The surface this nanobody covers is made almost entirely of loops. It mixes acidic and basic side chains with a methionine and a leucine from a nearby strand, and it extends to an arginine-rich tail at the C-terminus. It belongs to a gamma-butyrobetaine hydroxylase-like N-terminal domain-containing protein from Pseudomonadota.

Target sequence: MSSWPTEIRLSKDRRTLHVSFDDGASHALSAELLRVESPSAEVQGHGPTQKKTEPGKAEVEILSVEPVGHYAVKLTFDDMHDTGIFGWDYLRELGETGEAKMQAYLDALAAQGLSREPLRRR

Starting nanobody: QLQLVESGGGLVQAGGSLRLSCTASGSTRAQGWFRQGPGKEREFVAVIRRKSGIIYYVDSVKGRFTISRDNAKNTLYLQMNSLKSEDTAVYYCAAIDINLVSKKYWGKGTRVTVSS

Computed backbone of the complex, before any changes:
Amino acid sequence: MSSWPTEIRLSKDRRTLHVSFDDGASHALSAELLRVESPSAEVQGHGPTQKKTEPGKAEVEILSVEPVGHYAVKLTFDDMHDTGIFGWDYLRELGETGEAKMQAYLDALAAQGLSREPLRRR
Amino acid sequence: QLQLVESGGGLVQAGGSLRLSCTASGSTRAQGWFRQGPGKEREFVAVIRRKSGIIYYVDSVKGRFTISRDNAKNTLYLQMNSLKSEDTAVYYCAAIDINLVSKKYWGKGTRVTVSS
């Protein structure tokens, strides 16, 4: 039986999404994690070997959280990514495995000589 | 309602350069460029955040394209150097309004054709 979220709250700095479920589980999901693990085809591609390791997202912010039916939310990020539809099971997965997913992402960046740090206008 | 007007598209030889401009009618939280090539879905190219100045590029244009803005003119630029045939697309200016952050506004697009 899938859990139902009881609260989804965006932090004041827009860098943390707090998700609580009806079984008492509670997770703090970073905007970076949500952005780099977005379920959008722009990130995941059309198969597991096509997933993109997108650099420079360490300071990304979530601008809006919009319900999609009764099963998900759409997140809009300040880099204009808005094609990710985050289902309740996926939000729970990110909460439970987020540290492992972030470590795998950081390892992938390092293997490609890339950085999580954004570029800035001079 | 925020209005975006692009200009600067055209026909250019491979290896050449173009500069796209986009003027916004109001304040934005972020402005960026997307493009849609023949038979392809619209894809992200670059974005700049108003407050922090943070910039993102798609990998295929890094080192060749530079996004910038002129705050006094409320105008976004995309300098495109070392153009390749795969850069051929309709380029769309996009913006997120400073207050209505859930909505992305679009220009009508400007066509860029890169010939060999």

All structures and binding outcomes here are model predictions, and experiments might show something different. Residues are numbered sequentially along each chain, with no antibody numbering scheme. Each variant is built on and compared with the reference, meaning the best design so far.

Is binding to the target preserved in the Y56K variant? No, it is predicted to fall sharply. The binder's Y56 rests against target K57 and D79, and with lysine there the nanobody has no reliable placement. Putting a positive charge beside target K57 is a plausible cause.

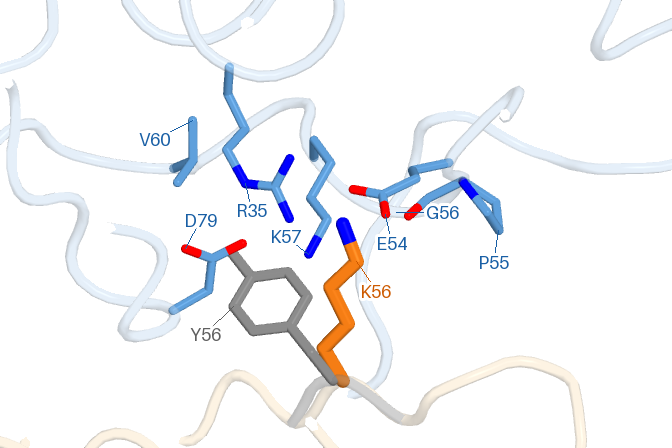
Y56K laid onto the earlier design's pose near target K57 and D79, with the old side chain in gray, the new one in orange and target residues in blue. Throughout, dashed lines are the polar contacts of just the one model drawn; the text goes by what most predictions agree on, which may be fewer bonds.

How is I55A expected to compare with the reference? Binding is likely impaired. The binder keeps its backbone hydrogen bond to target L119, but alanine loses the contact that isoleucine makes with target R121. The side chain seems to add something that backbone pairing alone cannot supply.

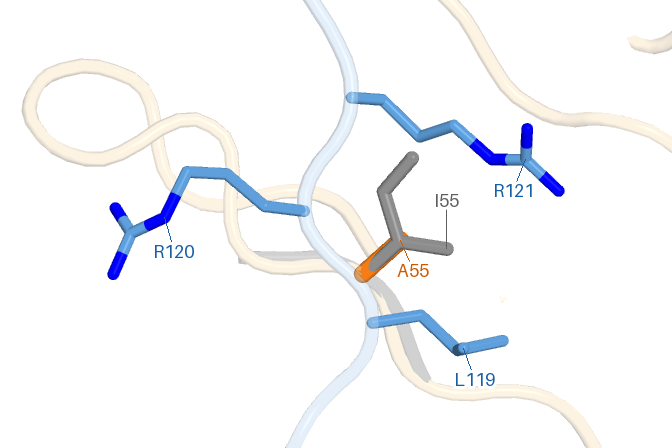
I55A beside target L119, R120 and R121.

If there is budget only for variants that improve binding, does R49K qualify? It qualifies, as predicted binding goes up. The arginine forms salt bridges with target E61 and D78 and a hydrogen bond to the backbone of E59, but it also sits near the target's positive R15. Lysine keeps only the bridge and packing with D78. Elsewhere, binder Y56 gains a hydrogen bond to the backbone of target G56, and binder Y57 leaves target L119.

Less repulsion or a better fit for the neighbors may outweigh the lost bonds. R49K is carried forward.

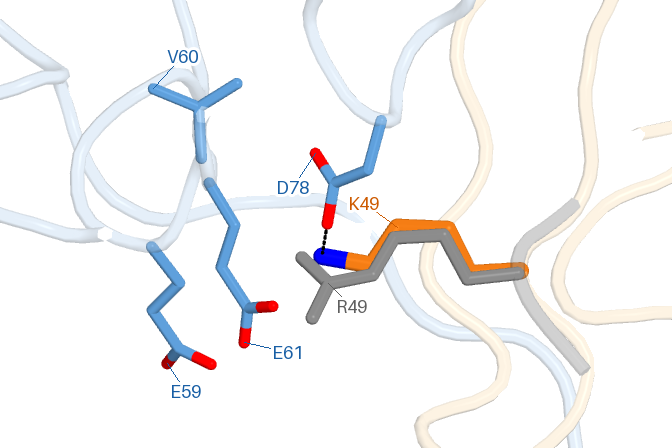
R49K among target E59, V60, E61 and D78.

Suppose I55L and Y56N are introduced together: what happens to binding? The prediction is little change at all. Leucine keeps the backbone bond to target L119 and lies against L119 and R121. Asparagine trades the tyrosine's contacts with target G56, K57 and D79 for a hydrogen bond to K57. Both edits may be neutral, or one may offset the other, and neither is kept.

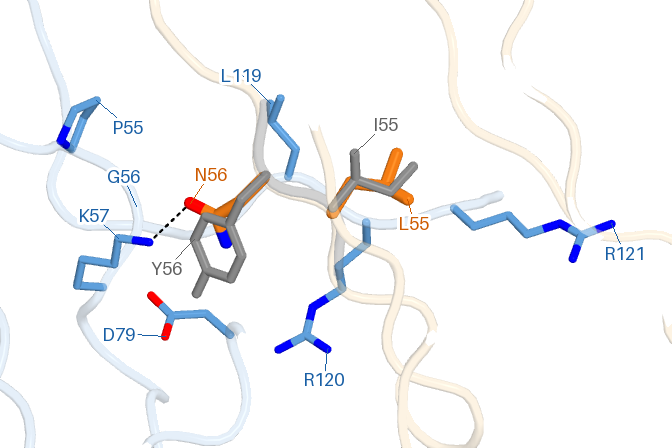
I55L and Y56N with target G56, K57, D79, L119 and R121.

What is the verdict on K104L? Unfavorable, with weaker predicted binding. Leucine still touches target M80, but it cannot reproduce the lysine's hydrogen bond to the M80 backbone or its salt bridge with target D82. Those polar interactions appear useful in this reference, so the lysine stays.

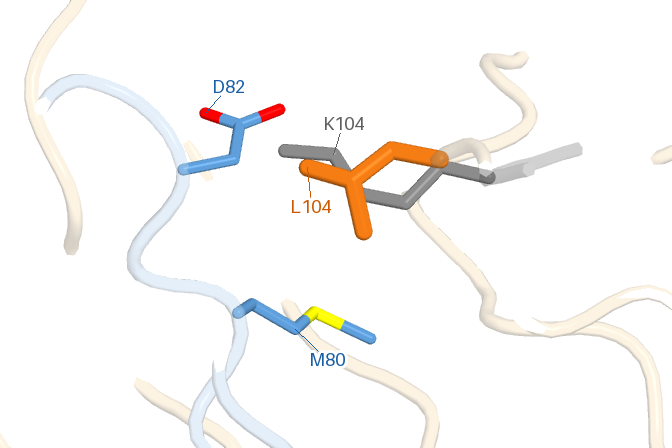
K104L next to target M80 and D82.

Does binding survive the G32L edit? It is predicted to survive and improve. Glycine, with no side chain, hardly reaches target M80, whereas leucine settles against it. Around this edit, binder F44 meets M80 while binder V47 loses target D79 and M80. Binder K49 regains a salt bridge with target E61, and binder Y56 takes over its packing against target D78.

A hydrophobic partner for the methionine probably helps, along with these adjustments. G32L joins R49K in the reference.

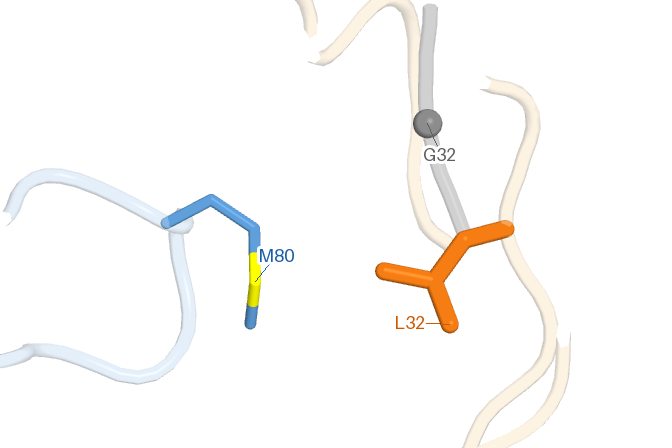
G32L beside target M80.

What is the expected outcome of I48W? Binding is likely to be severely impaired. The binder's I48 lies against target R121, and the tryptophan variant yields no dependable model of the complex. The much larger ring system may not fit where the target's tail meets the nanobody.

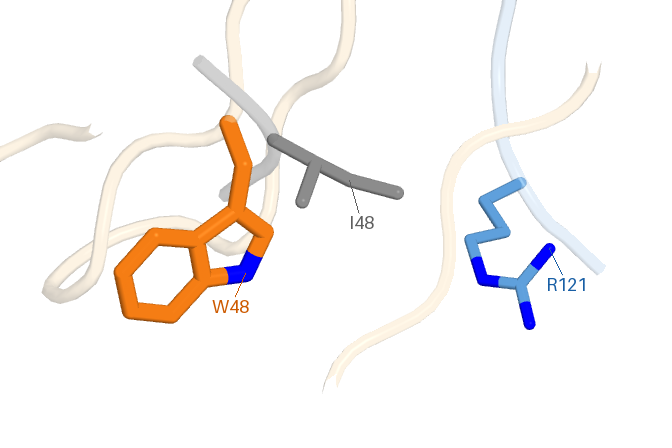
I48W beside target R121.

Does pairing I48W with I54W earn a place on a shortlist of improvements? It doesn't, because predicted binding drops steeply. In the reference, binder I48 contacts target R121, and binder I54 nestles among target E59, P118 and R120. With both replaced, no convincing bound arrangement emerges. Since I48W does this alone, the pair says little about I54W.

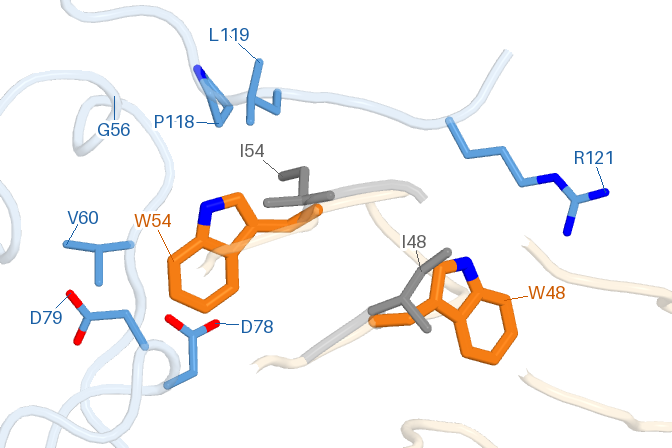
I48W and I54W laid onto the earlier design's pose, with target residues including D78, D79, P118 and R121.

What would happen if L32G and I96V were made together? Modelled binding would weaken a great deal. Returning to glycine removes the leucine's packing on target M80, and the contacts that arrived with it at binder F44, K49 and Y56 go too. Valine sits against target L63, which the isoleucine only grazes. The loss fits the earlier benefit of L32, but I96V is never tried alone and may share the responsibility.

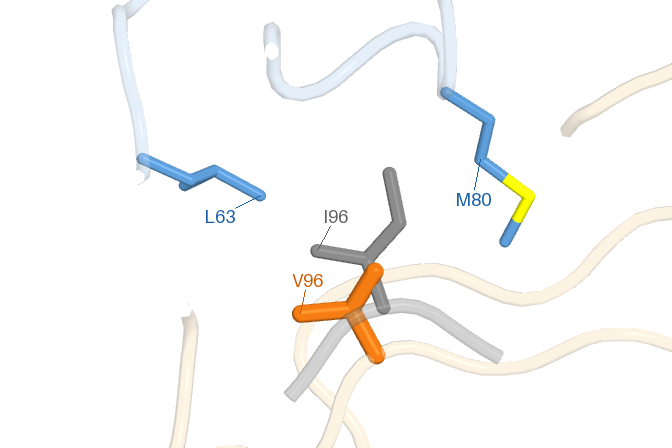
I96V near target L63 and M80, with the old binder laid onto the new pose.

Where does the verdict fall on I54D? It is strongly unfavorable, with much weaker binding expected. Isoleucine offers a nonpolar surface to target E59, P118 and R120, while the aspartate variant cannot be placed with confidence. Losing that surface probably hurts, and a negative charge near target E59 could add to the cost.

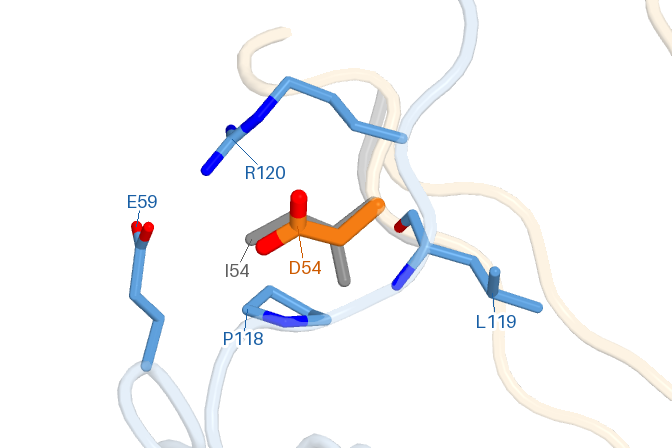
I54D laid onto the earlier design's pose beside target E59, P118 and R120.

Is binding maintained with K49Y? No, the prediction is a large reduction. The binder's K49 forms salt bridges with target E61 and D78, and tyrosine leaves the complex without a trustworthy pose. A bulky, neutral ring is presumably a poor substitute for a flexible, positive side chain between two acids.

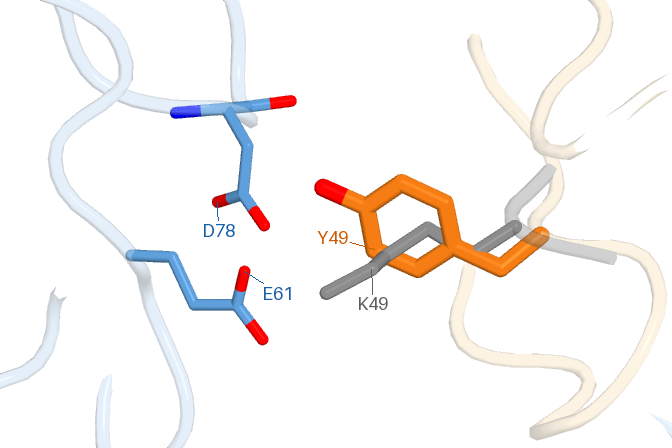
K49Y laid onto the earlier design's pose next to target E61 and D78.

How should I54T fare against the reference? Binding is predicted to be far weaker. Threonine is branched like isoleucine, but it is smaller and polar. The packing against target E59, P118 and R120 again gives way to an uncertain placement. Because threonine is neutral, this suggests that the position is sensitive to lost hydrophobic contact even without an added charge.

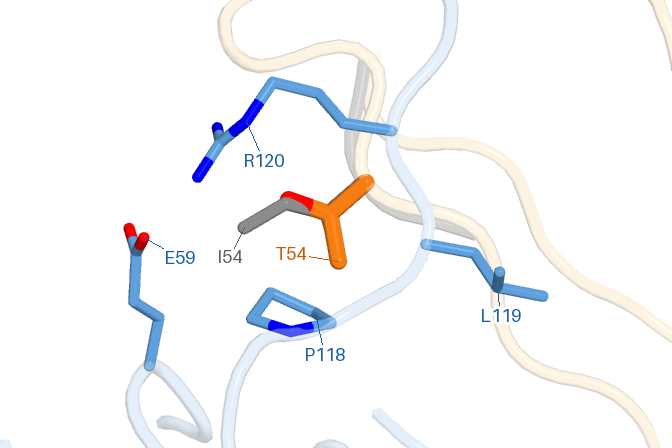
I54T laid onto the earlier design's pose among target E59, P118, L119 and R120.

Is I55E worth making if only stronger binders count? It isn't, since computed binding goes down. Glutamate retains the backbone bond to target L119 and exchanges packing on that residue for packing and a salt bridge with target R121. Binder F44 and K49 also pick up contacts with target D79 and D78, respectively. These gains do not explain the decline, though lost contact with L119 or the cost of partly burying a charge might.

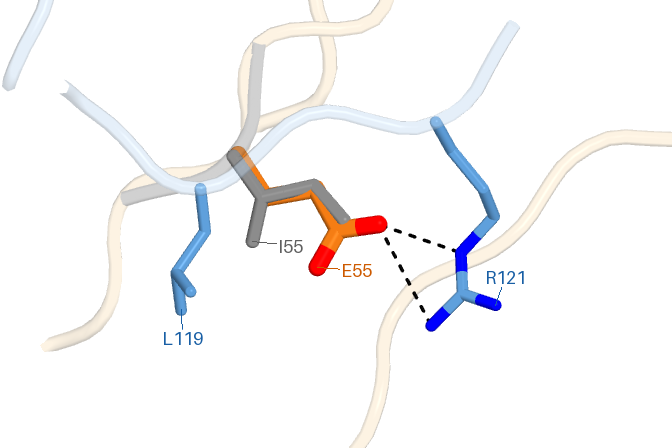
I55E with target L119 and R121.

Suppose the binder carries S52D: how does binding respond? It is expected to weaken greatly. The serine residue takes part in a backbone hydrogen bond with target R120. Aspartate loses that bond and ends up near target E59 and E61, so charge repulsion is a likely cause. Farther away, binder F34 loses target M80, and binder V101 loses target R14.

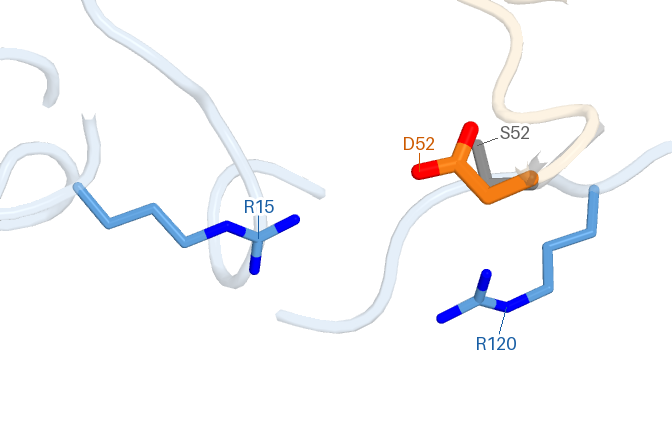
S52D with target R15 and R120.

What is the binding verdict on I55Y combined with K104R? Favorable, with stronger binding predicted. Tyrosine keeps the backbone bond to target L119 and spreads across L119, R120 and R121, where the reference's isoleucine packs only against L119. Binder K104 by now just brushes target M80, and arginine makes similarly faint contact with target L63. Binder I67 gains a backbone hydrogen bond to target R121, while binder F34, S52 and Y56 lose their links to target M80, R120 and D78, respectively.

The broader contact with the tail is an appealing explanation, but neither edit is tested alone. Both are carried forward.

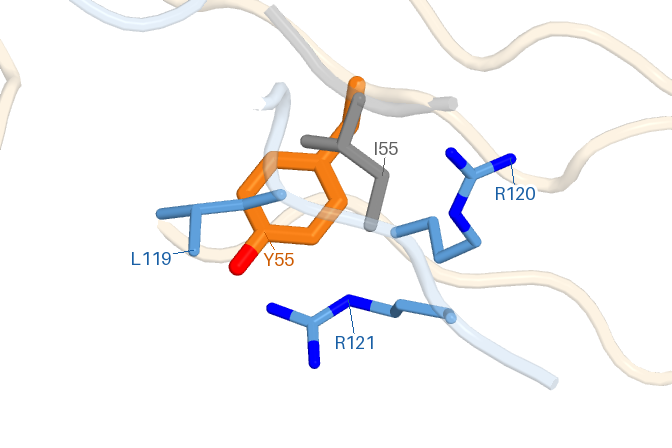
I55Y alongside target L119, R120 and R121.

Does the I54Y variant hold on to the reference's binding? No, modelled binding is greatly reduced. The isoleucine's fit among target E59, P118 and R120 is replaced by no clear binding mode. With aspartate and threonine also faring badly, the site seems to need a particular size and shape as well as nonpolar character.

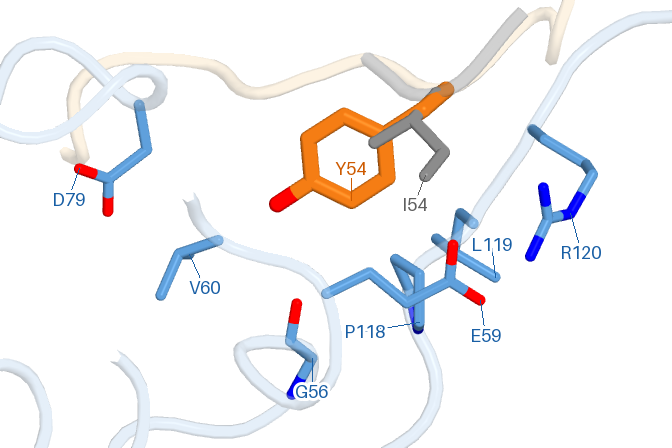
I54Y laid onto the earlier design's pose, with target residues including E59, V60, P118 and R120.

What should we expect from I54A together with V101S? Binding is likely to be much poorer than in the reference. Alanine reaches target P118 but no longer E59 or R120. Serine only skims target R14, where valine rests on both R14 and L63. New contacts from binder K49 to the target's E59 backbone and from binder I96 to target L63 apparently do not compensate. Both edits remove nonpolar surface, and their effects cannot be separated.

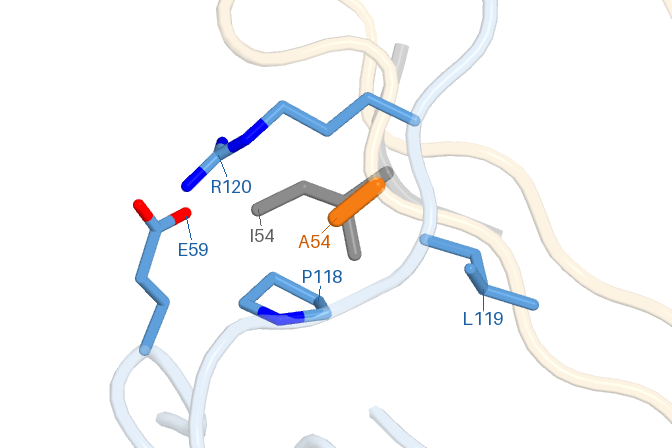
I54A near target E59, P118, L119 and R120.

On a budget reserved for improvements, does I48Y with Y55Q make the cut? It doesn't, as predicted binding falls a long way. At binder position 48, packing against target R121 becomes a hydrogen bond to its backbone. Glutamine at 55 keeps the backbone bond to target L119 but gives up the ring's packing along the tail.

Binder R29 moves away from target R14 and loses its salt bridge with E61, and binder I67 loses its bond to target R121, although binder S52, Y56 and Y57 recover earlier contacts. Poorer packing on the tail is a reasonable explanation, with either edit or both responsible.

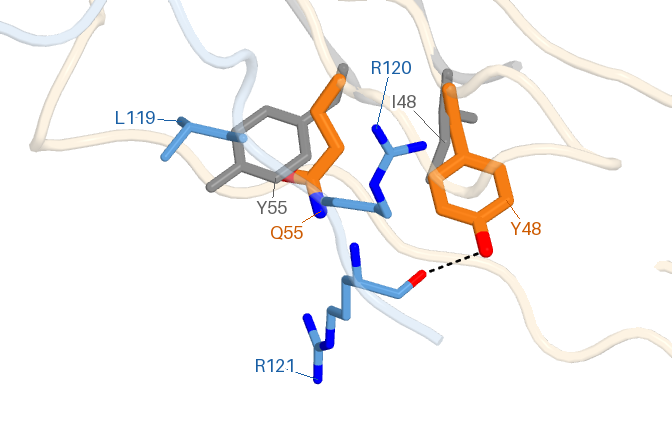
I48Y and Y55Q beside target L119, R120 and R121.

The best design in the series carries G32L, R49K, I55Y and K104R. It is predicted to bind far better than the starting nanobody, and its interface is modelled with confidence.

Final nanobody: QLQLVESGGGLVQAGGSLRLSCTASGSTRAQLWFRQGPGKEREFVAVIKRKSGIYYYVDSVKGRFTISRDNAKNTLYLQMNSLKSEDTAVYYCAAIDINLVSKRYWGKGTRVTVSS

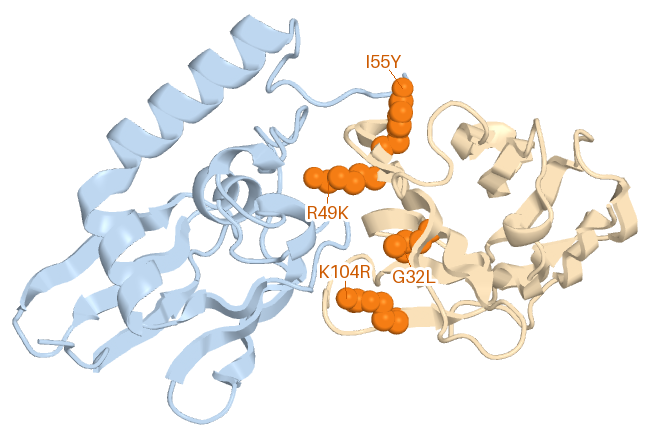
The whole final complex, with the target in pale blue, the binder in pale orange and the side chains that differ from the start as orange spheres.

The predictions favor a binder that holds the target's tail, P118 to R121, through both backbone and side chains. Binder G53 and position 55 pair with the tail's backbone, while the isoleucines at 48 and 54 supply packing. Every variant that replaces either isoleucine ranks far lower. Position 55 is more accommodating: tyrosine, tested alongside K104R, appears in the best design, while alanine and glutamate each fall short of isoleucine.

Across the rest of the site, the predictions favor leucine at binder position 32 against target M80, supported by binder F44, and lysine at 49 facing target E61 and D78. The best design also keeps its Y56 against target D79 and its V101 against target R14 and L63. At binder position 104, lysine does better than leucine, although that position makes little contact in the final complex.

The changes to avoid, on these predictions, are large aromatics at binder positions 48, 49 and 54, small or polar side chains at 54, an acid at 52 near target E59 and E61, and lysine at 56 beside target K57.